# Redesigning a Nanobody Interface, One Candidate at a Time

The target is a cupin type-2 domain-containing protein.

Target sequence: MTTPPVTDLAAELREVTAHWTPRVVGRVNDQYVKVAKLLGELTWHAHDAEDEMFLVVSGRLRIQLPDDQEVVLGPGQFHVVPRGVRHNPVADEEVEIVLIETVTTAHTGDVVVPGTVPVERQAGDFR

Starting nanobody, numbered sequentially along the chain: QVQLVESGGGLVQAGGSLRLSCTASGYSVSNLIMAWYRQAPGKERELVAAIFIQGSTHYADSVKGRFTISRDNTKNTVSLQMDSLKPEDTAVYYCNAVYLDRVTGEFTPFWGQGTQVTVSS

Here is the predicted structure of the unmutated complex.
Amino acid sequence: MTTPPVTDLAAELREVTAHWTPRVVGRVNDQYVKVAKLLGELTWHAHDAEDEMFLVVSGRLRIQLPDDQEVVLGPGQFHVVPRGVRHNPVADEEVEIVLIETVTTAHTGDVVVPGTVPVERQAGDFR
Amino acid sequence: QVQLVESGGGLVQAGGSLRLSCTASGYSVSNLIMAWYRQAPGKERELVAAIFIQGSTHYADSVKGRFTISRDNTKNTVSLQMDSLKPEDTAVYYCNAVYLDRVTGEFTPFWGQGTQVTVSS
């Protein structure tokens, strides 16, 4: 049994090399802890099988929600988007975040995506 | 296999121009966040330009007014027009694409192999 290392979010975020490309930095039961850098607008989507937590470490994140609602997150704030809820994350300037979402085996058999990336590849230094 | 295929790098004199191209084989660029990153020796990789799914763009301050990112859905390419090149623009340039699986919510990144741009003074 090996004591897990202390995770420094700032250090892990420095290892993030691209926007919209989460890096797994930990796991609690069936939840991954990921960090990411976001910039610009994603698109309206929903996660059919999982809730997703967005926590801002630095910067400001807007999450557009149904019925013309929006939440705005600053450092130290989080919002949980329930499964099935359509949302659109928007970062007017670079934002650094923590994501918590379910550990999944890749669901590539149901979606035709060239060059599918398995969950293991998202882990970086986390196995 | 699906991959991003880059072209257009090379050696150019300061003040000159290059056009980088990135083709996504078997995959529509209209549903991707496409970007160019660059990395000079001893420096961290940095974003140069991005074009988002809705068509809006973002540029690093160091390249604004000189570089233009564009997307051609019929050729399934994203291009970076680089004008008024400076020695400081010397780097390996990487094409990046990020796919969002709208069913699972998972992001899938793709990277090109990189193309060298060298700007001689």
């Amino acid at each position: 049994m090996t004591t897990p290392p202390v995770t420094d979010l700032a250090a892990e975020l420095r290892e993030v090399t691209a926007h919209w490309t989460p890096r797994v930095v930990g796991r609690v039961n069936d939840q991954y802890v990921k960090v990411a850098k976001l910039l610009g607008e994603l698109t309206w989507h929903a996660h059919d099988a999982e809730d997703e937590m967005f926590l801002v470490v630095s910067g400001r994140l807007r999450i557009q929600l149904p019925d013309d609602q929006e939440v705005v997150l600053g450092p130290g704030q989080f919002h949980v988007v329930p499964r099935g809820v359509r949302h659109n994350p928007v970062a007017d300037e670079e934002v650094e975040i923590v994501l918590i979402e379910t550990v999944t085996t890749a669901h590539t058999g149901d979606v035709v995506v060239p060059g599918t990336v398995p969950v293991e590849r998202q882990a970086g230094d986390f196995r | 296999q699906v991959q991003l295929v880059e072209s257009g790098g090379g050696l150019v004199q300061a003040g000159g121009s290059l056009r980088l191209s990135c083709t996504a084989s078997g995959y529509s660029v209209s549903n991707l966040i496409m970007a160019w990153y660059r990395q000079a020796p001893g420096k961290e990789r940095e974003l140069v330009a991005a074009i988002f799914i809705q068509g809006s763009t973002h540029y690093a301050d160091s390249v604004k007014g000189r570089f233009t990112i564009s997307r051609d859905n019929t050729k399934n390419t994203v291009s970076l027009q680089m004008d008024s090149l400076k020695p400081e623009d010397t780097a390996v340039y990487y094409c990046n694409a990020v796919y969002l699986d709208r069913v699972t919510g998972e992001f899938t990144p793709f990277w090109g192999q990189g193309t060298q741009v060298t700007v001689s003074s």

Every structure and every outcome below was computed, not measured, so real experiments could show different effects on binding.

## Positions 33, 105 and 110: I to T, G to I, F to D

The first candidate carried three mutations: I to T at position 33 in CDR1, and G to I at position 105 and F to D at position 110, both in CDR3. The interface with the target after these changes is plausibly as stable as before, so the incumbent stayed. The binder's I33 had rested against the target's W20. T33 gave up that contact, but its side chain hydrogen-bonded to the backbone of the target's E41 and touched L42. I105 gained contact with the target's H45 and H47, where G105 had made almost none. Position 110 had no steady partner with either residue. The binder also shifted, and L100 lost its contact with L42. Gains and losses may roughly have cancelled.

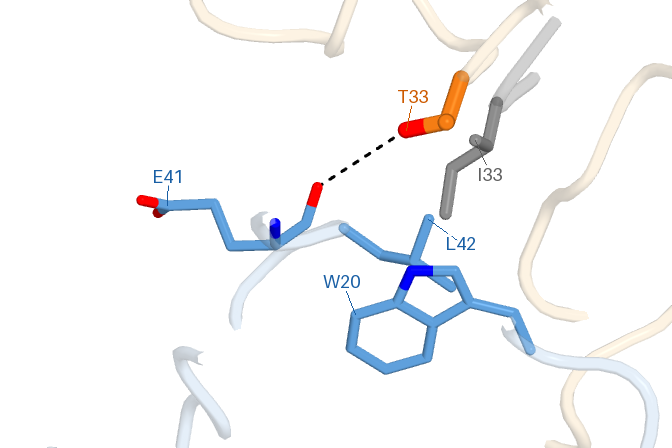
I to T at position 33, with the old side chain in gray, the new one in orange and the target's W20, E41 and L42 in blue. Throughout, dashed lines are the polar contacts of just the one model drawn; the text goes by what most predictions agree on, which may be fewer bonds.

## Positions 100 and 103: L to Y, V to E

This candidate paired two CDR3 mutations, L to Y at position 100 and V to E at position 103. Next to the incumbent, the double variant is predicted to bind the target better, and both mutations were carried forward. L100 had lain against the target's L42 and H45. Y100 kept both contacts and added hydrogen bonds to H45 and H47. V103 had shared a backbone-to-backbone hydrogen bond with the target's D48, and E103 lost it without finding a steady replacement. Nearby, the binder's R102 began to contact T43. Tyrosine suits this spot plausibly because it offers both an aromatic surface and a polar hydroxyl, though the pair was never separated.

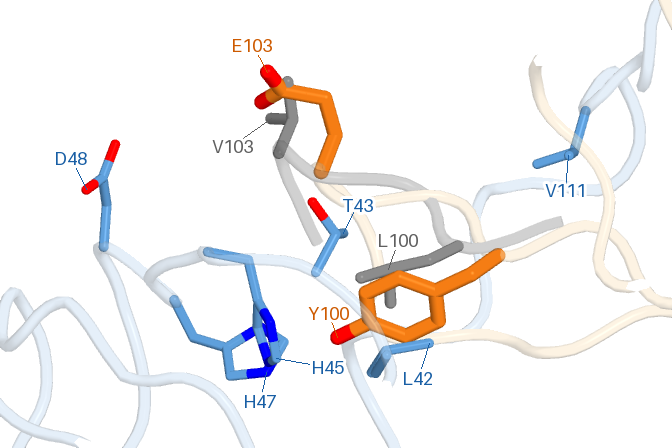
L to Y at position 100 and V to E at position 103, shown with target residues including L42, H45, H47 and D48.

## Positions 27, 98 and 108: Y to R, V to Q, T to I

Here Y to R at position 27 in CDR1 was combined with V to Q at position 98 and T to I at position 108 in CDR3. The combination likely disfavors complex formation, and strongly, so the incumbent stayed. In the incumbent, V98 sat against the target's W20, while Y27 had no steady partner and T108 only grazed V113. The model did not settle on a placement for the variant, so no new contacts can be read. One plausible contributor is Q98, which put a polar side chain where a nonpolar one had met tryptophan. The trio does not show how much each change mattered.

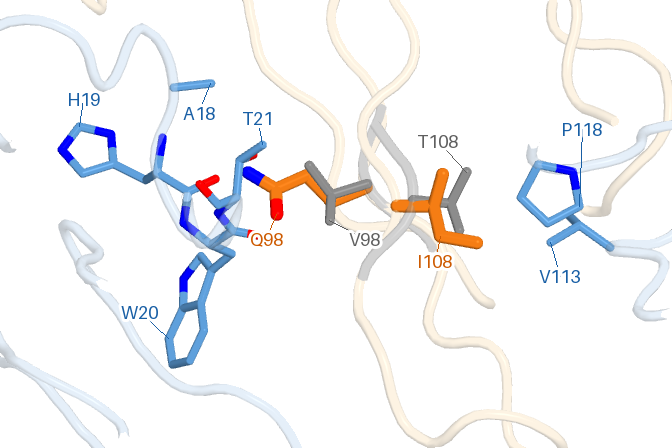
V to Q at position 98 and T to I at position 108, laid onto the earlier design's pose near target residues including W20, T21 and V113.

## Positions 52, 102 and 107: F to Y, R to G, F to L

The next candidate held F to Y at position 52 in CDR2, with R to G at position 102 and F to L at position 107 in CDR3. Seemingly, its predicted affinity for the target is higher than the incumbent's, and all three mutations were carried forward. Y52 kept F52's contacts with the target's L39 and G40, and its side chain gained a hydrogen bond to the backbone of L39. L107 still touched W20, P22 and L42, as F107 had. G102 gave up R102's hydrogen bond and contact with T43. The binder shifted, and Y100 lost its hydrogen bond to H45. The new bond at position 52 may have helped, but the three changes were not tested apart.

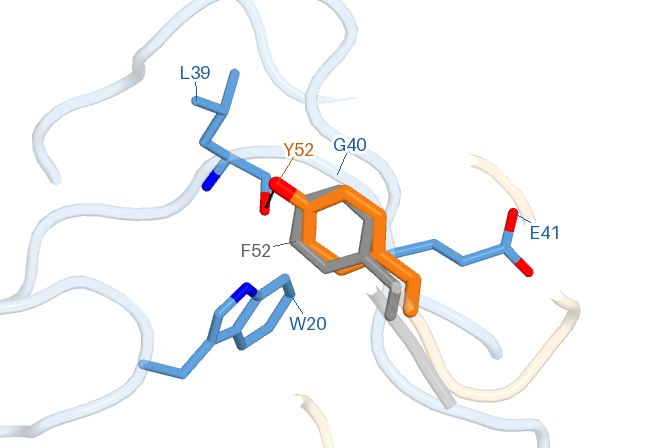
F to Y at position 52, beside target residues W20, L39, G40 and E41.

## Positions 54 and 99: Q to K, Y to L

This candidate joined Q to K at position 54 in CDR2 to Y to L at position 99 in CDR3. The variant behaved, in prediction, as a binder equivalent to the incumbent, which was kept. Q54 had hydrogen-bonded to the target's E41, rested against it and reached the backbone of L42 with its side chain. K54 replaced all this with a salt bridge to E41. Position 99 had no steady target contact before or after. A positive charge naturally suits the acidic E41, and that gain may have offset the lost hydrogen bonds.

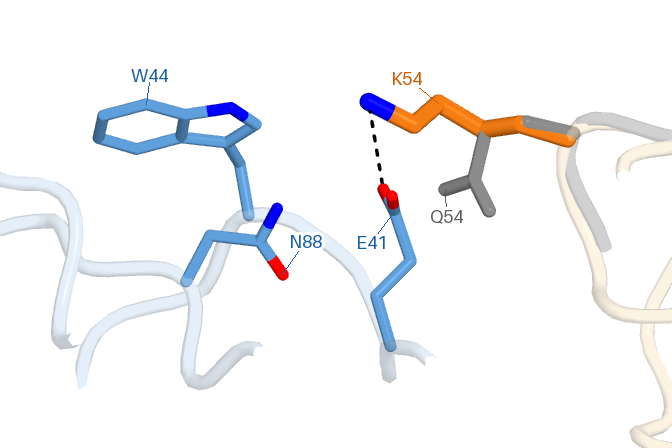
Q to K at position 54, with the old binder laid onto the new pose and the target's E41, W44 and N88 drawn.

## Positions 52 and 107: Y to S, L to E

Two mutations were made together: Y to S at position 52 in CDR2 and L to E at position 107 in CDR3. The interface with the target after both is plausibly far less stable, and the incumbent stayed. Y52 had contacted the target's L39 and G40 and hydrogen-bonded to the backbone of L39, while L107 had lain against W20, P22 and L42. The model gave no dependable placement for the variant. A likely reason is that serine is too small to replace tyrosine's surface, and that glutamate brings a charge to a largely nonpolar patch. The pair cannot apportion the damage.

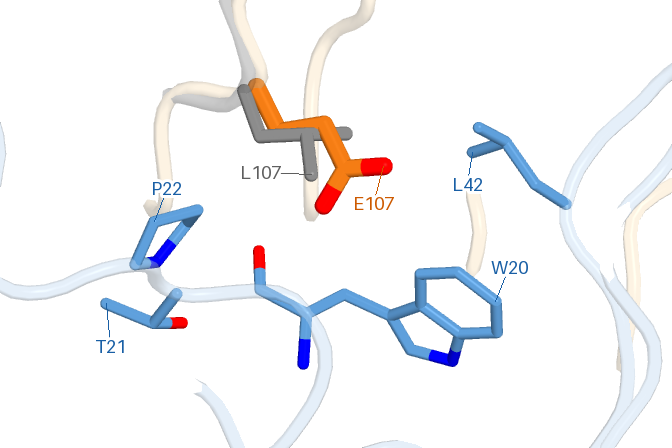
L to E at position 107, laid onto the earlier design's pose beside the target's W20, T21, P22 and L42.

## Positions 52, 100 and 109: Y to K, Y to E, P to L

This trio consisted of Y to K at position 52 in CDR2, and Y to E at position 100 and P to L at position 109 in CDR3. Next to the incumbent, the triple variant is predicted to bind the target far worse, so nothing was carried forward. The incumbent's Y52 served L39 and G40, Y100 lay against L42 and H45, and P109 touched T21. None of the replacements could be placed with confidence. Two aromatic side chains had become charged ones, which are plausibly poorer partners for nonpolar surface. The effect of leucine at position 109 cannot be separated from theirs.

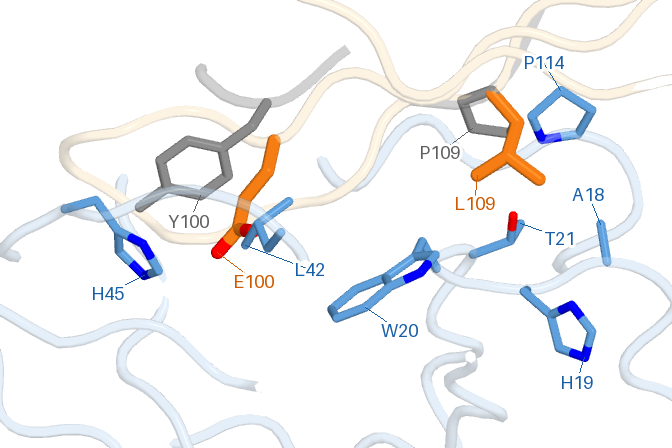
Y to E at position 100 and P to L at position 109, laid onto the earlier design's pose near target residues including T21, L42 and H45.

## Positions 52, 102 and 107: Y to R, G to M, L to V

The candidate combined Y to R at position 52 in CDR2 with G to M at position 102 and L to V at position 107 in CDR3. Together they likely disfavor complex formation by a wide margin, and the incumbent stayed. Y52 had its contacts with L39 and G40, L107 met W20, P22 and L42, and G102 only brushed the target's A46. Again the model offered no reliable pose. Arginine lacks tyrosine's aromatic ring, and valine is smaller than leucine, so both changes may have weakened nonpolar contact. Neither was tested alone.

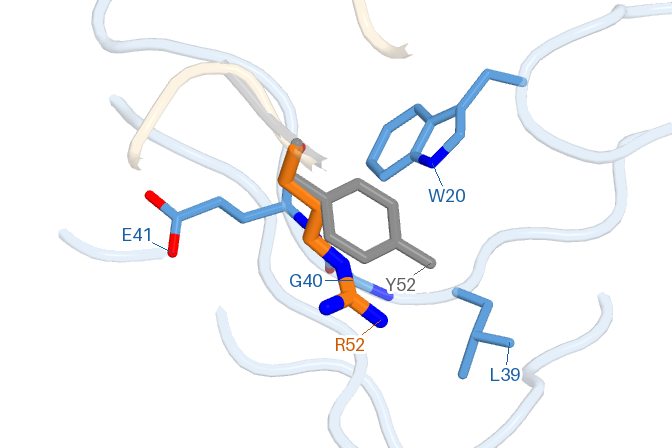
Y to R at position 52, laid onto the earlier design's pose beside the target's W20, L39, G40 and E41.

## Positions 102 and 107: G to N, L to Y

Both mutations here lay in CDR3: G to N at position 102 and L to Y at position 107. Seemingly, the variant's predicted affinity for the target is the same as the incumbent's, which remained in place. N102 rested against the target's H45, where G102 had only skimmed A46. Y107 kept all of L107's contacts, with W20, P22 and L42. After a shift in pose, Y100 gained hydrogen bonds to H45 and H47, while Q54 lost its bond to E41. Tyrosine is large and aromatic enough to cover the same patch, which plausibly explains why it was tolerated.

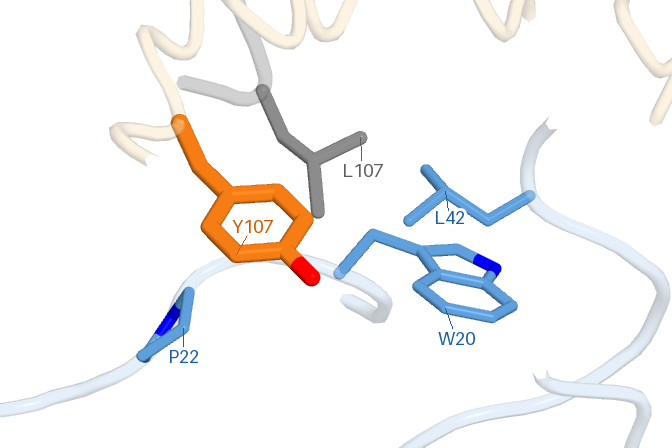
L to Y at position 107, beside the target's W20, P22 and L42.

## Positions 53, 58 and 109: I to T, H to Y, P to Y

I to T at position 53 and H to Y at position 58, both in CDR2, were joined by P to Y at position 109 in CDR3. The variant behaved, in prediction, as a badly compromised binder, and the incumbent stayed. Yet the mutated positions kept their partners: T53 stayed loosely near the target's L42 and T43, Y58 touched L39 as H58 had, and Y109 touched T21 as P109 had. The binder shifted, and Y100 lost its contact with L42. That loss alone hardly explains so large a drop, and the contacts do not reveal the rest.

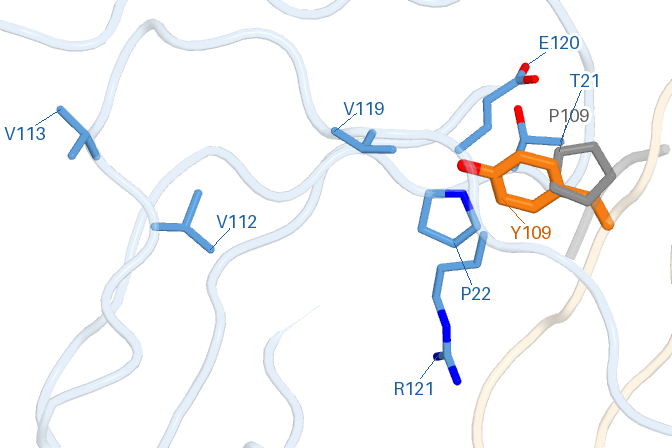
P to Y at position 109, shown with target residues including T21, P22 and V113.

## Positions 33, 53 and 107: I to V, I to S, L to I

This candidate held I to V at position 33 in CDR1, I to S at position 53 in CDR2 and L to I at position 107 in CDR3. The interface with the target after the three changes is plausibly much less stable, and the incumbent was retained. I33 had touched W20, but V33 touched L42 instead. I107 kept L42 but lost W20 and P22, and S53 made only a faint contact with L42. Y100 gained contact with T43. Reduced nonpolar contact with W20 is a plausible reason, shared between positions 33 and 107.

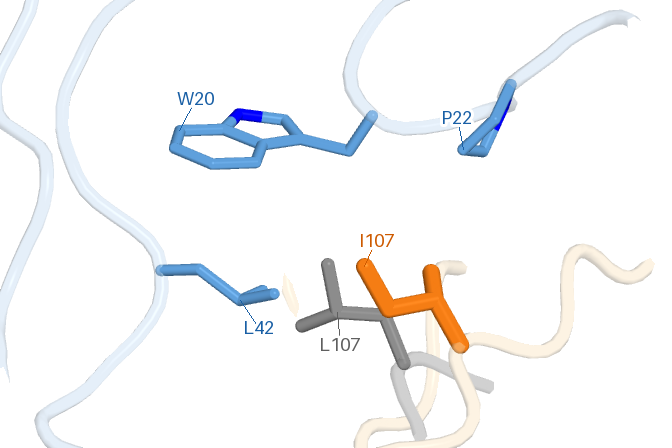
L to I at position 107, beside the target's W20, P22 and L42.

## Positions 31, 100 and 109: N to G, Y to L, P to A

N to G at position 31 in CDR1 was combined with Y to L at position 100 and P to A at position 109 in CDR3. Next to the incumbent, this variant is predicted to bind the target better, and all three mutations were carried forward. Position 31 had no steady target contact before or after. L100, a return to the starting residue, still met L42 and H45, and A109 still met T21. After a shift in pose, the backbone of the binder's T104 hydrogen-bonded to the target's H47, and E106 came to rest against H107. These new contacts may account for the gain, but no single mutation can be credited.

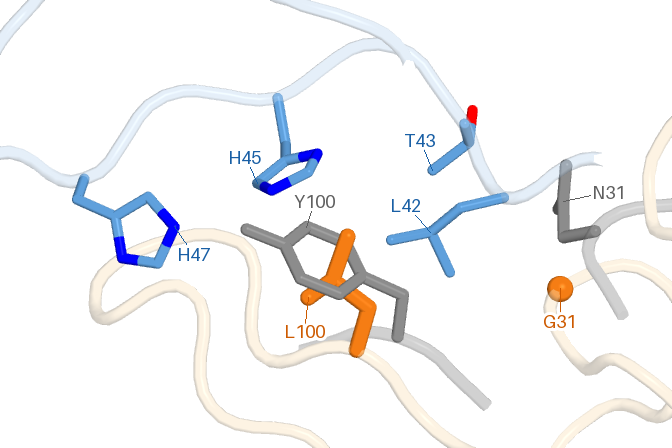
N to G at position 31 and Y to L at position 100, with the target's L42, T43, H45 and H47 drawn.

## Positions 52 and 104: Y to N, T to Y

The pair was Y to N at position 52 in CDR2 and T to Y at position 104 in CDR3. These mutations likely disfavor complex formation, so the incumbent stayed. N52 lost Y52's contacts with L39 and G40 and its hydrogen bond, keeping only a slight touch on E41. The binder's Y104 lost the backbone hydrogen bond to H47 and the contact with H107, and lay against the target's own T104 instead. L100 also lost L42. Asparagine's smaller, polar side chain plausibly cannot replace tyrosine's surface, though position 104 may share the blame.

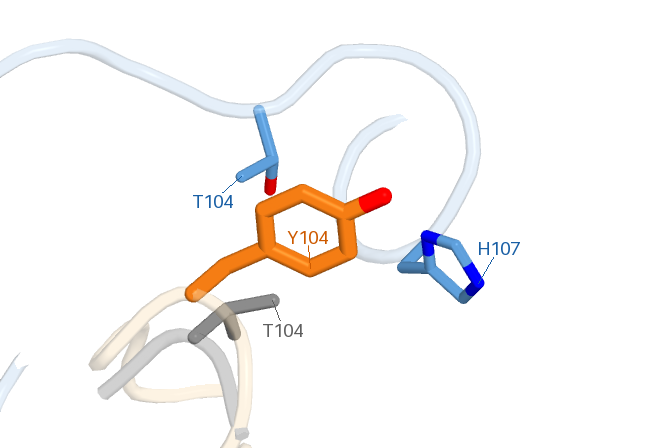
T to Y at the binder's position 104, beside the target's T104 and H107.

## Positions 33, 105 and 109: I to F, G to H, A to L

I to F at position 33 in CDR1 came with G to H at position 105 and A to L at position 109 in CDR3. Seemingly, the variant's predicted affinity for the target is far lower than the incumbent's, which stayed. I33 had touched W20 and L42, A109 had touched T21, and G105 had only skimmed H45 and H47. No trustworthy pose emerged for the variant. All three side chains grew, so crowding is a possible cause, but the contacts cannot confirm it.

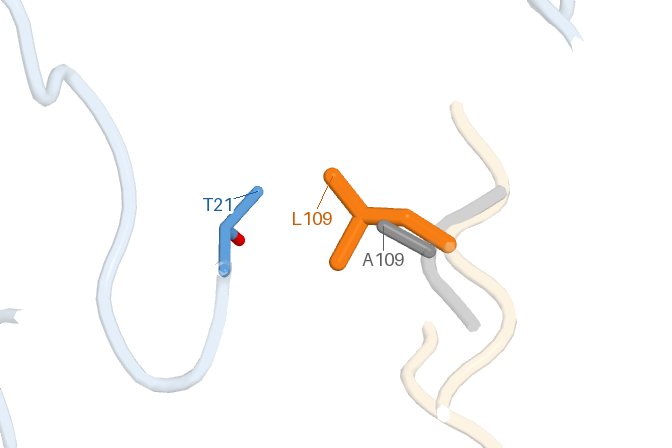
A to L at position 109, beside the target's T21.

## Positions 53, 100 and 107: I to W, L to H, L to W

I to W at position 53 in CDR2 was tested with L to H at position 100 and L to W at position 107 in CDR3. The variant behaved, in prediction, as a severely compromised binder, and the incumbent was kept. W53 still touched T43, H100 still met L42 and H45, and W107 still met W20, P22 and L42. The binder's pose shifted, but these preserved contacts do not explain the large drop.

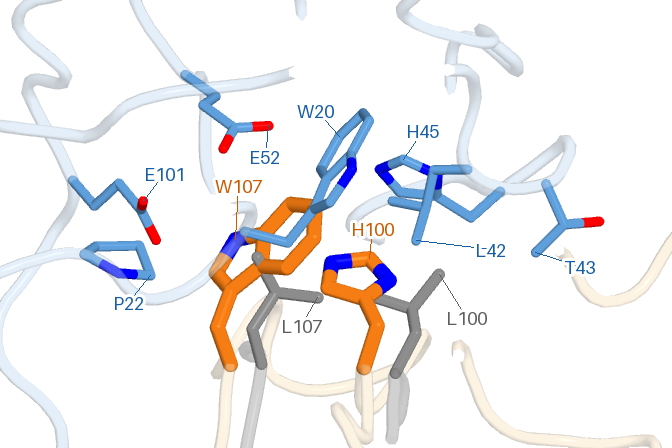
L to H at position 100 and L to W at position 107, shown with target residues including W20, P22, L42 and H45.

## The final design

The best design overall was the one that introduced G31, L100 and A109. It differs from the start by N to G at 31, F to Y at 52, R to G at 102, V to E at 103, F to L at 107 and P to A at 109, and its predicted binding is far better.

Final design: QVQLVESGGGLVQAGGSLRLSCTASGYSVSGLIMAWYRQAPGKERELVAAIYIQGSTHYADSVKGRFTISRDNTKNTVSLQMDSLKPEDTAVYYCNAVYLDGETGELTAFWGQGTQVTVSS

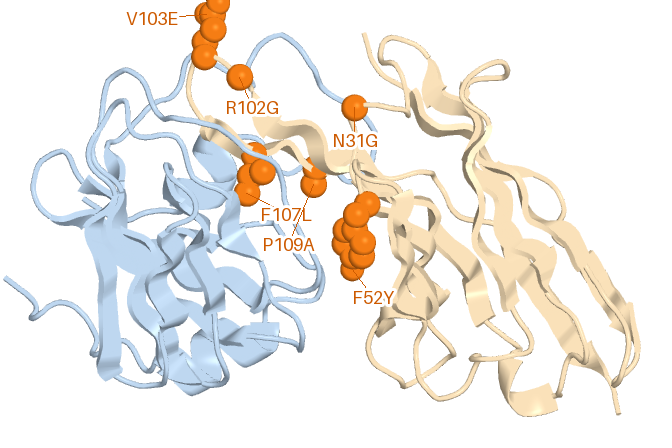
The whole final complex, with the target in pale blue, the binder in pale orange and the side chains that differ from the start as orange spheres.

## What this target wants from a binder

The predictions favor a nonpolar CDR3 core facing the target's W20, P22 and L42. At position 107, leucine, phenylalanine and tyrosine all appeared in designs that held up. Glutamate, valine, isoleucine and tryptophan appeared only in failures, always with other mutations. V98 and I33 add contact with W20. Threonine at 33 was tolerated within its set.

Position 52 favors an aromatic side chain, and tyrosine can also hydrogen-bond to the backbone of L39. Serine, lysine, arginine and asparagine all fell in losing combinations. Position 100 accepts leucine or tyrosine against L42 and H45, while glutamate and histidine came only with losses. Position 109, facing T21, did well with proline or alanine, and the larger leucine and tyrosine came only with losses.

Polar chemistry belongs at the edges. Glutamine or lysine at 54 can engage E41, and E106 forms a salt bridge with K34, though position 106 was never varied. T104 is best left alone, since its only replacement came with a loss.

The predictions therefore advise against placing charge in the W20 and L42 patch, or giving up the aromatic ring at 52. They also carry a caution: preserved contacts did not guarantee a good outcome, and most mutations were judged only in company.